The target was soluble secreted antigen MPT53 from Mycobacterium tuberculosis.

Target sequence: DERLQFTATTLSGAPFDGASLQGKPAVLWFWTPWCPFCNAEAPSLSQVAAANPAVTFVGIATRADVGAMQSFVSKYNLNFTNLNDADGVIWARYNVPWQPAFVFYRADGTSTFVNNPTAAMSQDELSGRVAALTS

Starting nanobody, numbered sequentially rather than by an antibody scheme: EVQLLESGGGEVQPGGSLRLSCAASGFTISRYIMSWYRQAPGKQREWVSVITPKGNIAYAESVKGRFTISRDNAKNTLYLQMSSLRAEDTAVYYCARFSLRRPGLEIDSWGQGTLVTVKP

Folding the sequences together gives this model.
């Protein structure tokens, strides 16, 4: 998938290579720290990611300063990789128009895009979509 | 001209209640996504609650069960009913309107804020 041909920096300052996700079940989650629905769904991201170690979760944050992004990760105990996309390069690569948004990757490289800017994804829906990635 | 004017803040004992108001002018609040945010001294502004035109409501986990967002369309006013207040709820509270004209659903208007102080 050409969309995974990117490099980035994590919110902790480490390098990240999008190509590392090729061939793996993965969830990309596009968020901003000020968005109500990102905040509302973040606890579900934390819980579902912890329950599904076979699936790689990567958060991709933009449109805020890095301190606000880091505070958001800490607030919700997001124990998966989150990327600093303050420049919006990854968001543009995926044609994400607004937050929150998801890309669900299967191991075969097929993906599903989900974007509802006026509602948080429920934990049940997120769990179901994540479970489907490993079947 | 779009204006948002918060009121109703003050000092309260732990466990107490307050109702915040955000009087809107220059637009019809029921047509917009409206939110409350708060900012404690030295902290980042954080989201508290949101209400959409269709009535979809969400709360930050830290306030769920204690705060209620509502609106009165006849008065063009957004409310935040706060109960069971705790010291960590001390903050300046802001109402905000989201733009519907642009992709990305960005906040395009803020109120000036109203201070809530919960005594230790």
């Amino acid at each position: 998938d050409e969309r995974l041909q990117f490099t980035a920096t994590t919110l902790s300052g480490a390098p990240f290579d999008g190509a590392s996700l090729q061939g793996k079940p993965a969830v990309l989650w596009f968020w901003t720290p000020w968005c109500p629905f990102c905040n509302a769904e973040a606890p579900s991201l934390s819980q579902v990611a912890a329950a599904n170690p076979a699936v790689t979760f990567v958060g991709i944050a933009t449109r805020a300063d890095v301190g606000a992004m880091q505070s958001f990760v800490s607030k919700y105990n997001l124990n998966f990789t989150n990327l600093n996309d303050a420049d919006g390069v990854i968001w543009a690569r995926y044609n994400v128009p607004w937050q929150p948004a998801f890309v669900f990757y299967r191991a075969d490289g097929t993906s599903t895009f989900v974007n509802n800017p006026t509602a948080a994804m429920s934990q049940d829906e997120l769990s179901g979509r994540v479970a489907a990635l490993t079947s | 001209e779009v204006q948002l004017l918060e009121s109703g803040g003050g000092e309260v004992q732990p466990g107490g209640s307050l109702r915040l108001s955000c009087a809107a002018s220059g637009f019809t609040i029921s047509r917009y996504i409206m939110s409350w945010y708060r900012q404690a001294p030295g902290k980042q502004r954080e989201w508290v609650s949101v209400i959409t035109p269709k009535g979809n409501i969400a709360y930050a986990e830290s306030v769920k069960g204690r705060f209620t967002i509502s609106r009165d369309n006849a008065k063009n006013t957004l409310y935040l009913q706060m109960s069971s207040l705790r010291a960590e709820d001390t903050a300046v509270y802001y109402c905000a309107r989201f733009s519907l004209r642009r992709p990305g659903l960005e906040i395009d208007s803020w109120g000036q804020g109203t201070l809530v102080t919960v005594k230790p």

All structures and binding outcomes here were predicted by computer, and none was measured.

Round 1 combined I33S in CDR1 with F98W in CDR3, and predicted affinity decreased sharply. In the starting design, binder I33 had grazed target T118, while binder F98 had rested against target W34 and P36. The mutant could not be placed reliably on the target, so its contacts were unknown. Serine may have removed useful hydrophobic surface, or tryptophan may have been too bulky, but the two effects could not be separated. The starting design remained the incumbent.

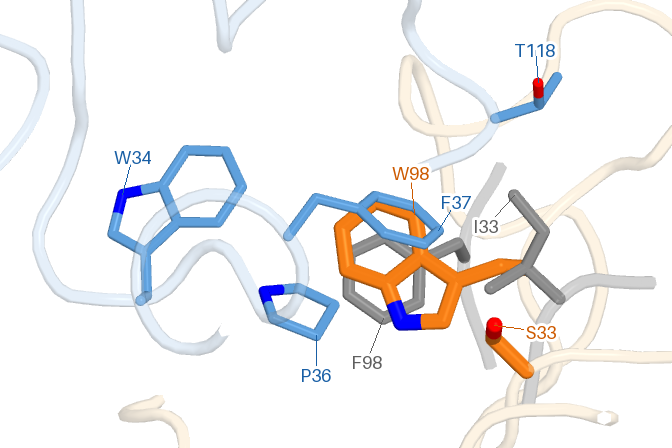
Binder mutations I33S and F98W near target W34, P36, F37 and T118, with old side chains in gray, new ones in orange and target residues in blue. Here and below, any dashes link polar atoms that lie close in one sampled model; the text follows the consensus of the predictions, so the two can differ.

Round 2 tried G104I in CDR3, which left predicted affinity about the same. The glycine had used its backbone to hydrogen-bond with target Q99. Isoleucine instead lay against target R63 and W91 and formed a backbone-to-backbone hydrogen bond with target P97, while binder P103 gained a similar bond with target W98. The new contacts may simply have offset the loss of the old bond or of glycine's backbone freedom. The mutation was not kept.

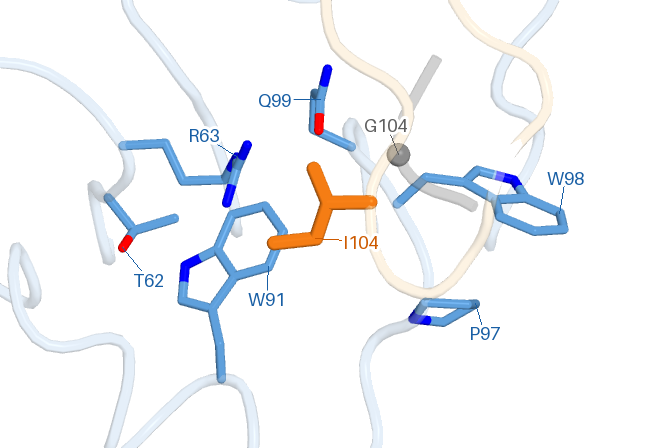
Binder G104I among target R63, W91, P97, W98 and Q99.

In round 3, N56T in CDR2 made no appreciable difference to predicted affinity. Asparagine had hydrogen-bonded to the backbone of target T118, whereas the shorter threonine only brushed that residue. Elsewhere, binder P103 settled against target R63, and binder E106 and I107 against target W34. Either the hydrogen bond was worth little or these shifts compensated for it. N56 stayed.

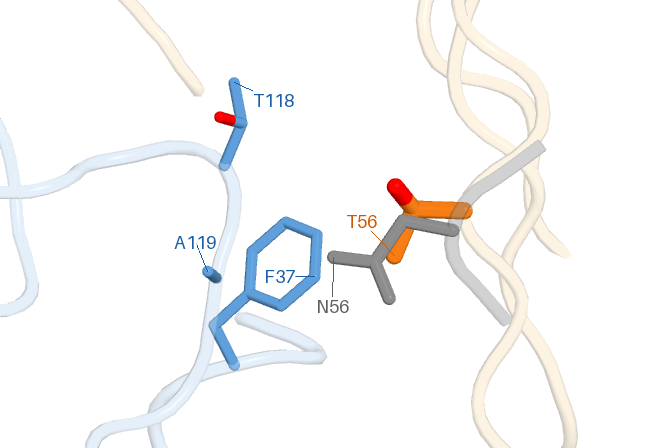
Binder N56T beside target F37, T118 and A119.

Round 4 introduced E106W in CDR3, and predicted affinity decreased. The glutamate had formed a salt bridge with target R63, and the tryptophan variant gave no trustworthy bound structure. A neutral indole cannot complement arginine's positive charge as a carboxylate does, so losing the salt bridge was a plausible cause, though added bulk could also have mattered. The incumbent stood.

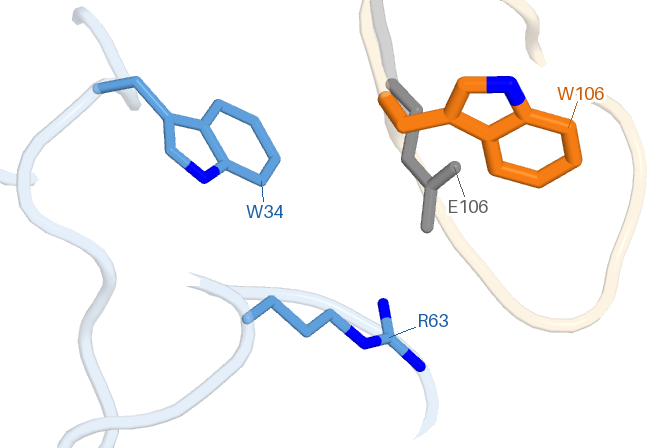
Binder E106W with target W34 and R63.

With S35F in CDR1, round 5 produced a large decrease in predicted affinity. The serine had made only glancing contact with target P36, and the mutant's binding mode was too uncertain to interpret. A small residue with little contact can still sit where there is no room to grow, and a phenyl ring probably crowded the interface or the neighboring binder side chains. Serine was retained.

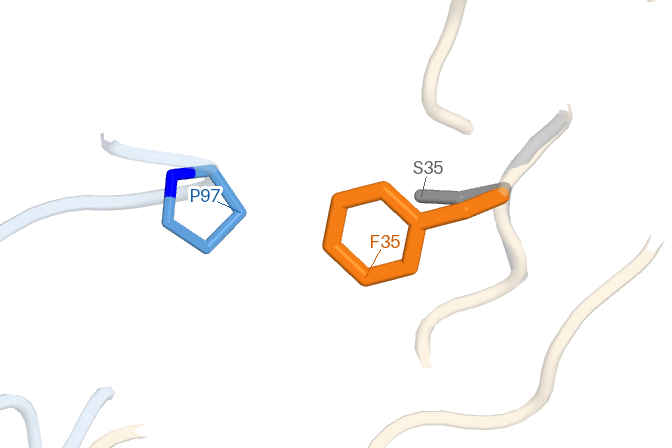
Binder S35F near target P97, with the old binder superimposed on the new pose.

Round 6 paired A58L in CDR2 with L105F in CDR3, and predicted affinity increased. Alanine had scarcely reached target A40, while leucine packed against target F37. Binder L105 had only skimmed target W34, W98, Q99 and P117, whereas phenylalanine lay against target W98, P117 and T118 and hydrogen-bonded through its backbone to target Q99. Binder E106 also gained contact with target W34. Both larger hydrophobic side chains seemed to fill loosely occupied space, although this round could not divide the credit. The double mutant became the incumbent.

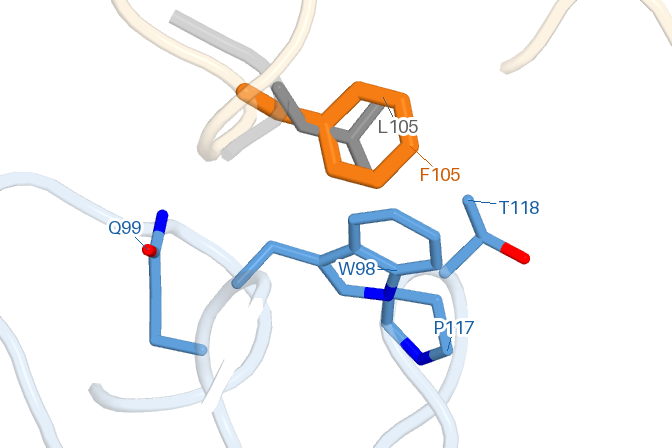
Binder L105F with target W98, Q99, P117 and T118.

Round 7 made the single CDR3 mutation F98H, which increased predicted affinity. Phenylalanine had contacted both W34 and P36 of the target, and histidine kept only the packing against P36. The contacts therefore did not explain the gain. One possibility was that a smaller, more polar ring fitted this spot more comfortably. H98 was carried forward.

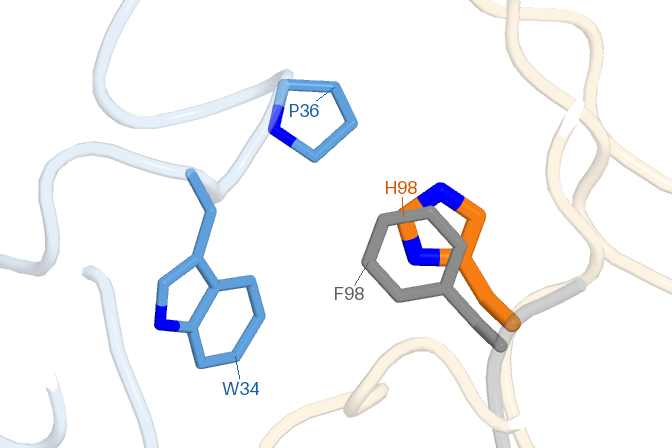
Binder F98H next to target W34 and P36.

R101P in CDR3 followed in round 8, and predicted affinity rose. The arginine had had no consistent partner on the target, but proline sat against target W98. Binder R102 lost its own contact with that tryptophan, and binder I33 gained one with target F37. Proline rings pack well on aromatic faces and also restrict the backbone, so the benefit may have come from direct contact, a better-organized loop or both. This variant took over as the incumbent.

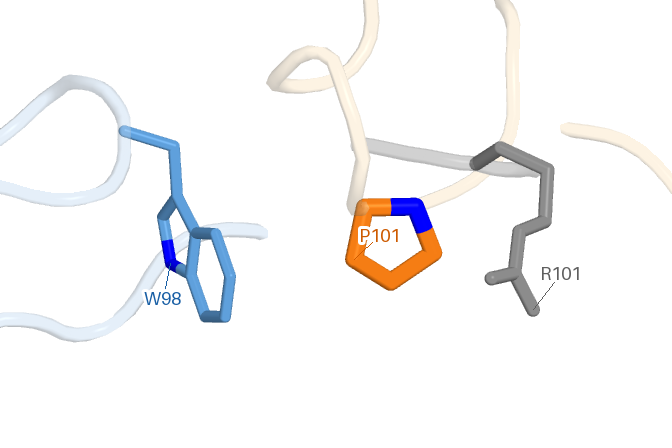
Binder R101P and target W98, with the old binder overlaid on the new pose.

Round 9 tested G104R, and predicted affinity was essentially unchanged. Arginine preserved glycine's backbone hydrogen bond to target Q99, added one to the backbone of target P97, and lay along target R63, P97 and W98. However, it also brought a positive charge close to target R63, and binder P101 lost its contact with target W98. Gains and costs may have cancelled. As with isoleucine at this position, extra contacts brought no predicted advantage, and glycine stayed.

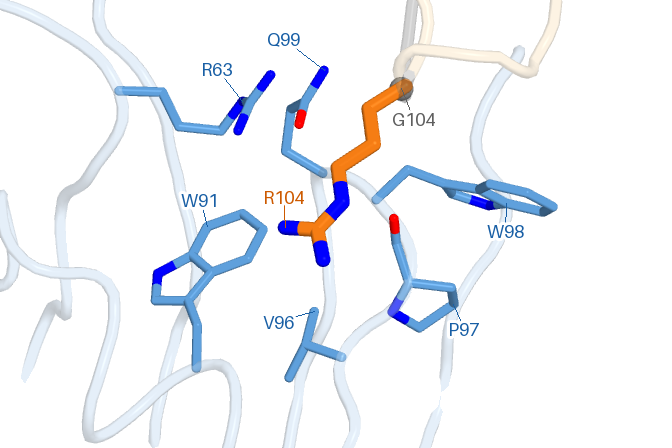
Binder G104R among target R63, W91, P97, W98 and Q99.

Round 10 applied two reversions together, H98F and F105L, and the result was a decrease in predicted affinity. Phenylalanine at binder position 98 regained target W34 alongside P36. Leucine at 105 still met target W98 and P117 and made a backbone hydrogen bond to target Q99, but no longer packed against target T118. Binder L58, P101 and G104 also lost their respective contacts with target A40, W98 and Q99. Round 7 suggested that H98F contributed, but the pair alone could not show how much each mutation cost. Neither was kept.

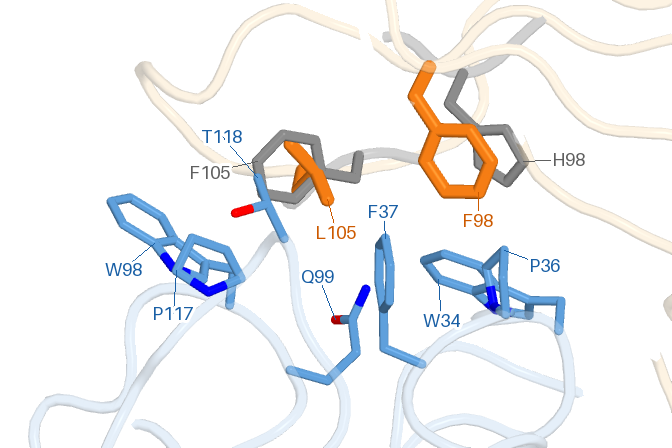
Binder H98F and F105L with target W34, P36, F37, W98, Q99, P117 and T118.

The mutation in round 11 was N56I, and predicted affinity held about level. In this incumbent the asparagine had no persistent target contact, and isoleucine made only a light one with target T118. Binder R102 regained target W98, while binder L58 lost target A40. Together with N56T, this suggested a tolerant position at the edge of the interface. The incumbent was unchanged.

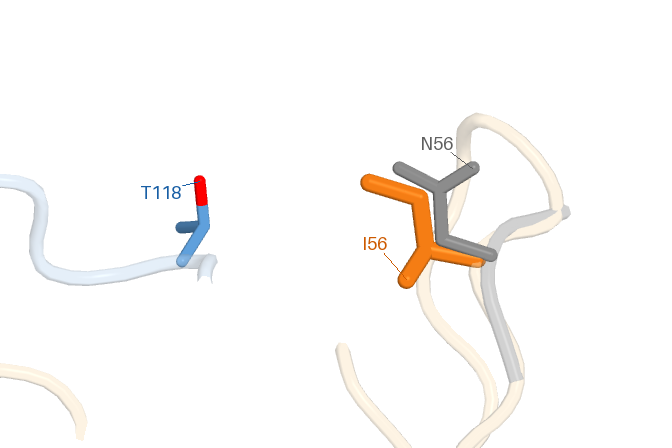
Binder N56I beside target T118.

In round 12, E106G decreased predicted affinity. Glutamate had both leaned on target W34 and paired with target R63, and glycine hardly reached either. Binder Y37 and I107 picked up packing against target W34, and the backbone of binder F105 hydrogen-bonded to target R63, but binder L58 lost target A40 and binder G104 lost its bond to target Q99. Since both a very large and a very small neutral replacement had fared worse, the negative charge was the likeliest thing missing. E106 was retained.

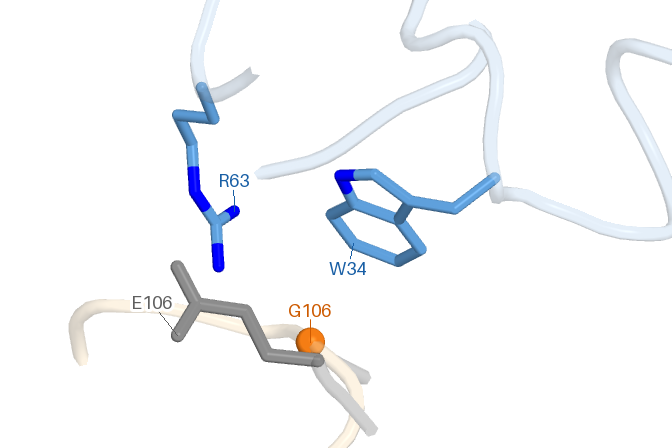
Binder E106G with target W34 and R63.

Round 13 tried I33Q, and predicted affinity fell steeply. Isoleucine and glutamine both packed against target F37, so the presence of that contact did not account for the difference. Nearby, however, binder T52 lost target F37 and binder L58 lost target A40. A polar amide was probably a poorer partner for the phenyl ring than a branched hydrocarbon, and it may have loosened the surrounding cluster. That reading also fitted round 1, which had included a polar residue here. Isoleucine stayed.

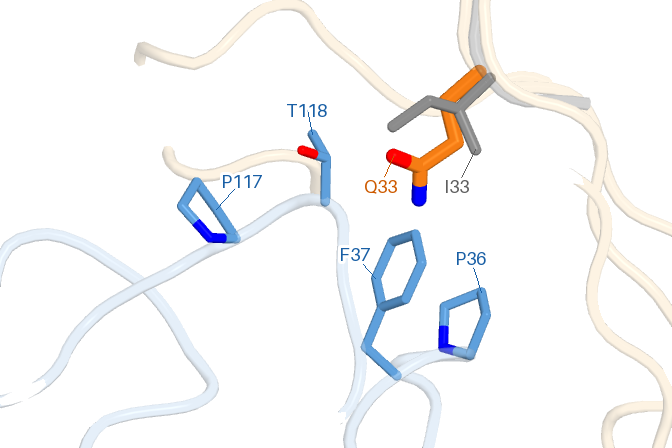
Binder I33Q near target P36, F37, P117 and T118.

S35W, in round 14, greatly decreased predicted affinity. Serine had again been in only marginal contact with target P36, and no dependable complex emerged for the tryptophan variant. Two large aromatics had now behaved alike in different backgrounds, which strengthened the inference that space at this position was tight. The mutation was discarded.

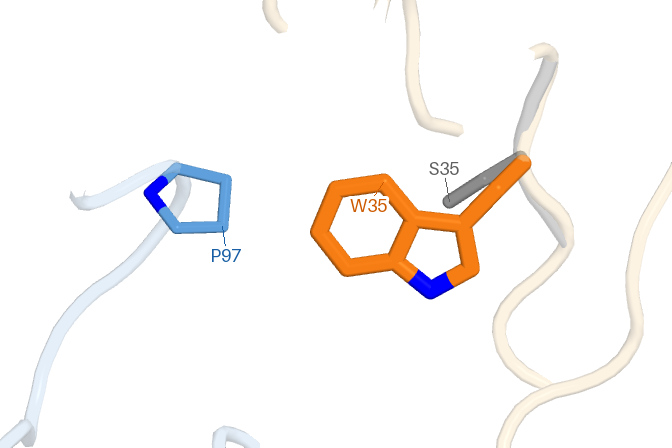
Binder S35W near target P97, with the old binder aligned onto the new pose.

Round 15 made F105L on its own, and predicted affinity went down. Phenylalanine had spanned target W98, P117 and T118, while leucine kept only the latter two. Binder G104 also lost its hydrogen bond to target Q99, and new packing by binder I33, E46 and R102 evidently did not compensate. Leucine's contacts had varied between backgrounds, but it had never packed against all three target residues at once, so the broader aromatic ring probably covered this patch better. This supported a role for L105F in round 6, while A58L remained untested alone. F105 was kept.

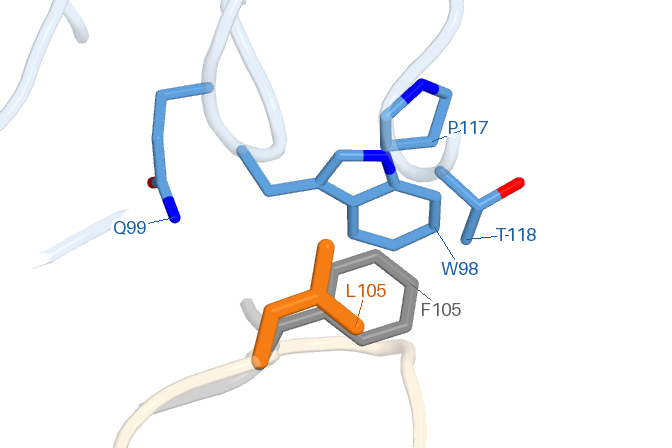
Binder F105L with target W98, Q99, P117 and T118.

The best design overall was the incumbent from round 8, carrying A58L, F98H, R101P and L105F. Its predicted affinity was far higher than that of the starting design, and its interface was modelled with confidence.

Final sequence: EVQLLESGGGEVQPGGSLRLSCAASGFTISRYIMSWYRQAPGKQREWVSVITPKGNILYAESVKGRFTISRDNAKNTLYLQMSSLRAEDTAVYYCARHSLPRPGFEIDSWGQGTLVTVKP

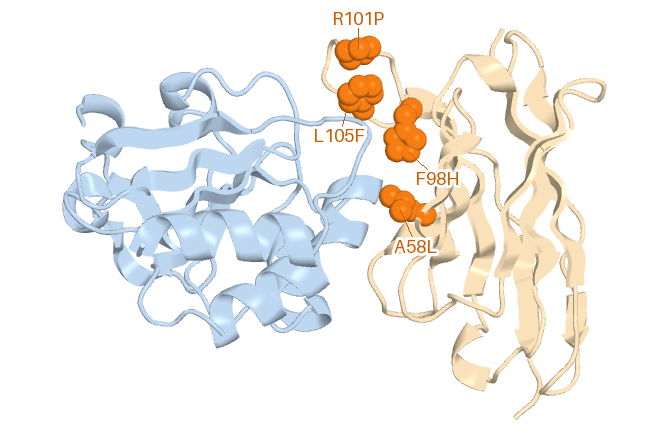
The whole final complex, with the target in pale blue, the binder in pale orange and side chains that differ from the start as orange spheres.

Taken together, the predictions favored a binder that covered two hydrophobic patches on MPT53 and offered a negative charge to target R63. Around target P36, F37 and A40, the packing came from binder I33, W47, V50, T52, L58 and H98, with a hydrophobic side chain preferred at 33 and histidine preferred over phenylalanine at 98. Around target W98, P117 and T118, the preference was for proline at binder 101 and an aromatic ring at 105. Binder E106 supplied the charge. The framework added further contacts, with binder Y37 hydrogen-bonded to the backbone of target W34, binder Q44 against target A68 and S71, and binder E46 paired with target K75, though none of these positions was varied.

The predictions argued against large aromatics at binder position 35, a polar replacement at 33, loss of the glutamate at 106 and shrinking 105 to leucine. Binder positions 56 and 104 accepted the substitutions tried but gained nothing in predicted affinity, even where the new side chain touched more of the target.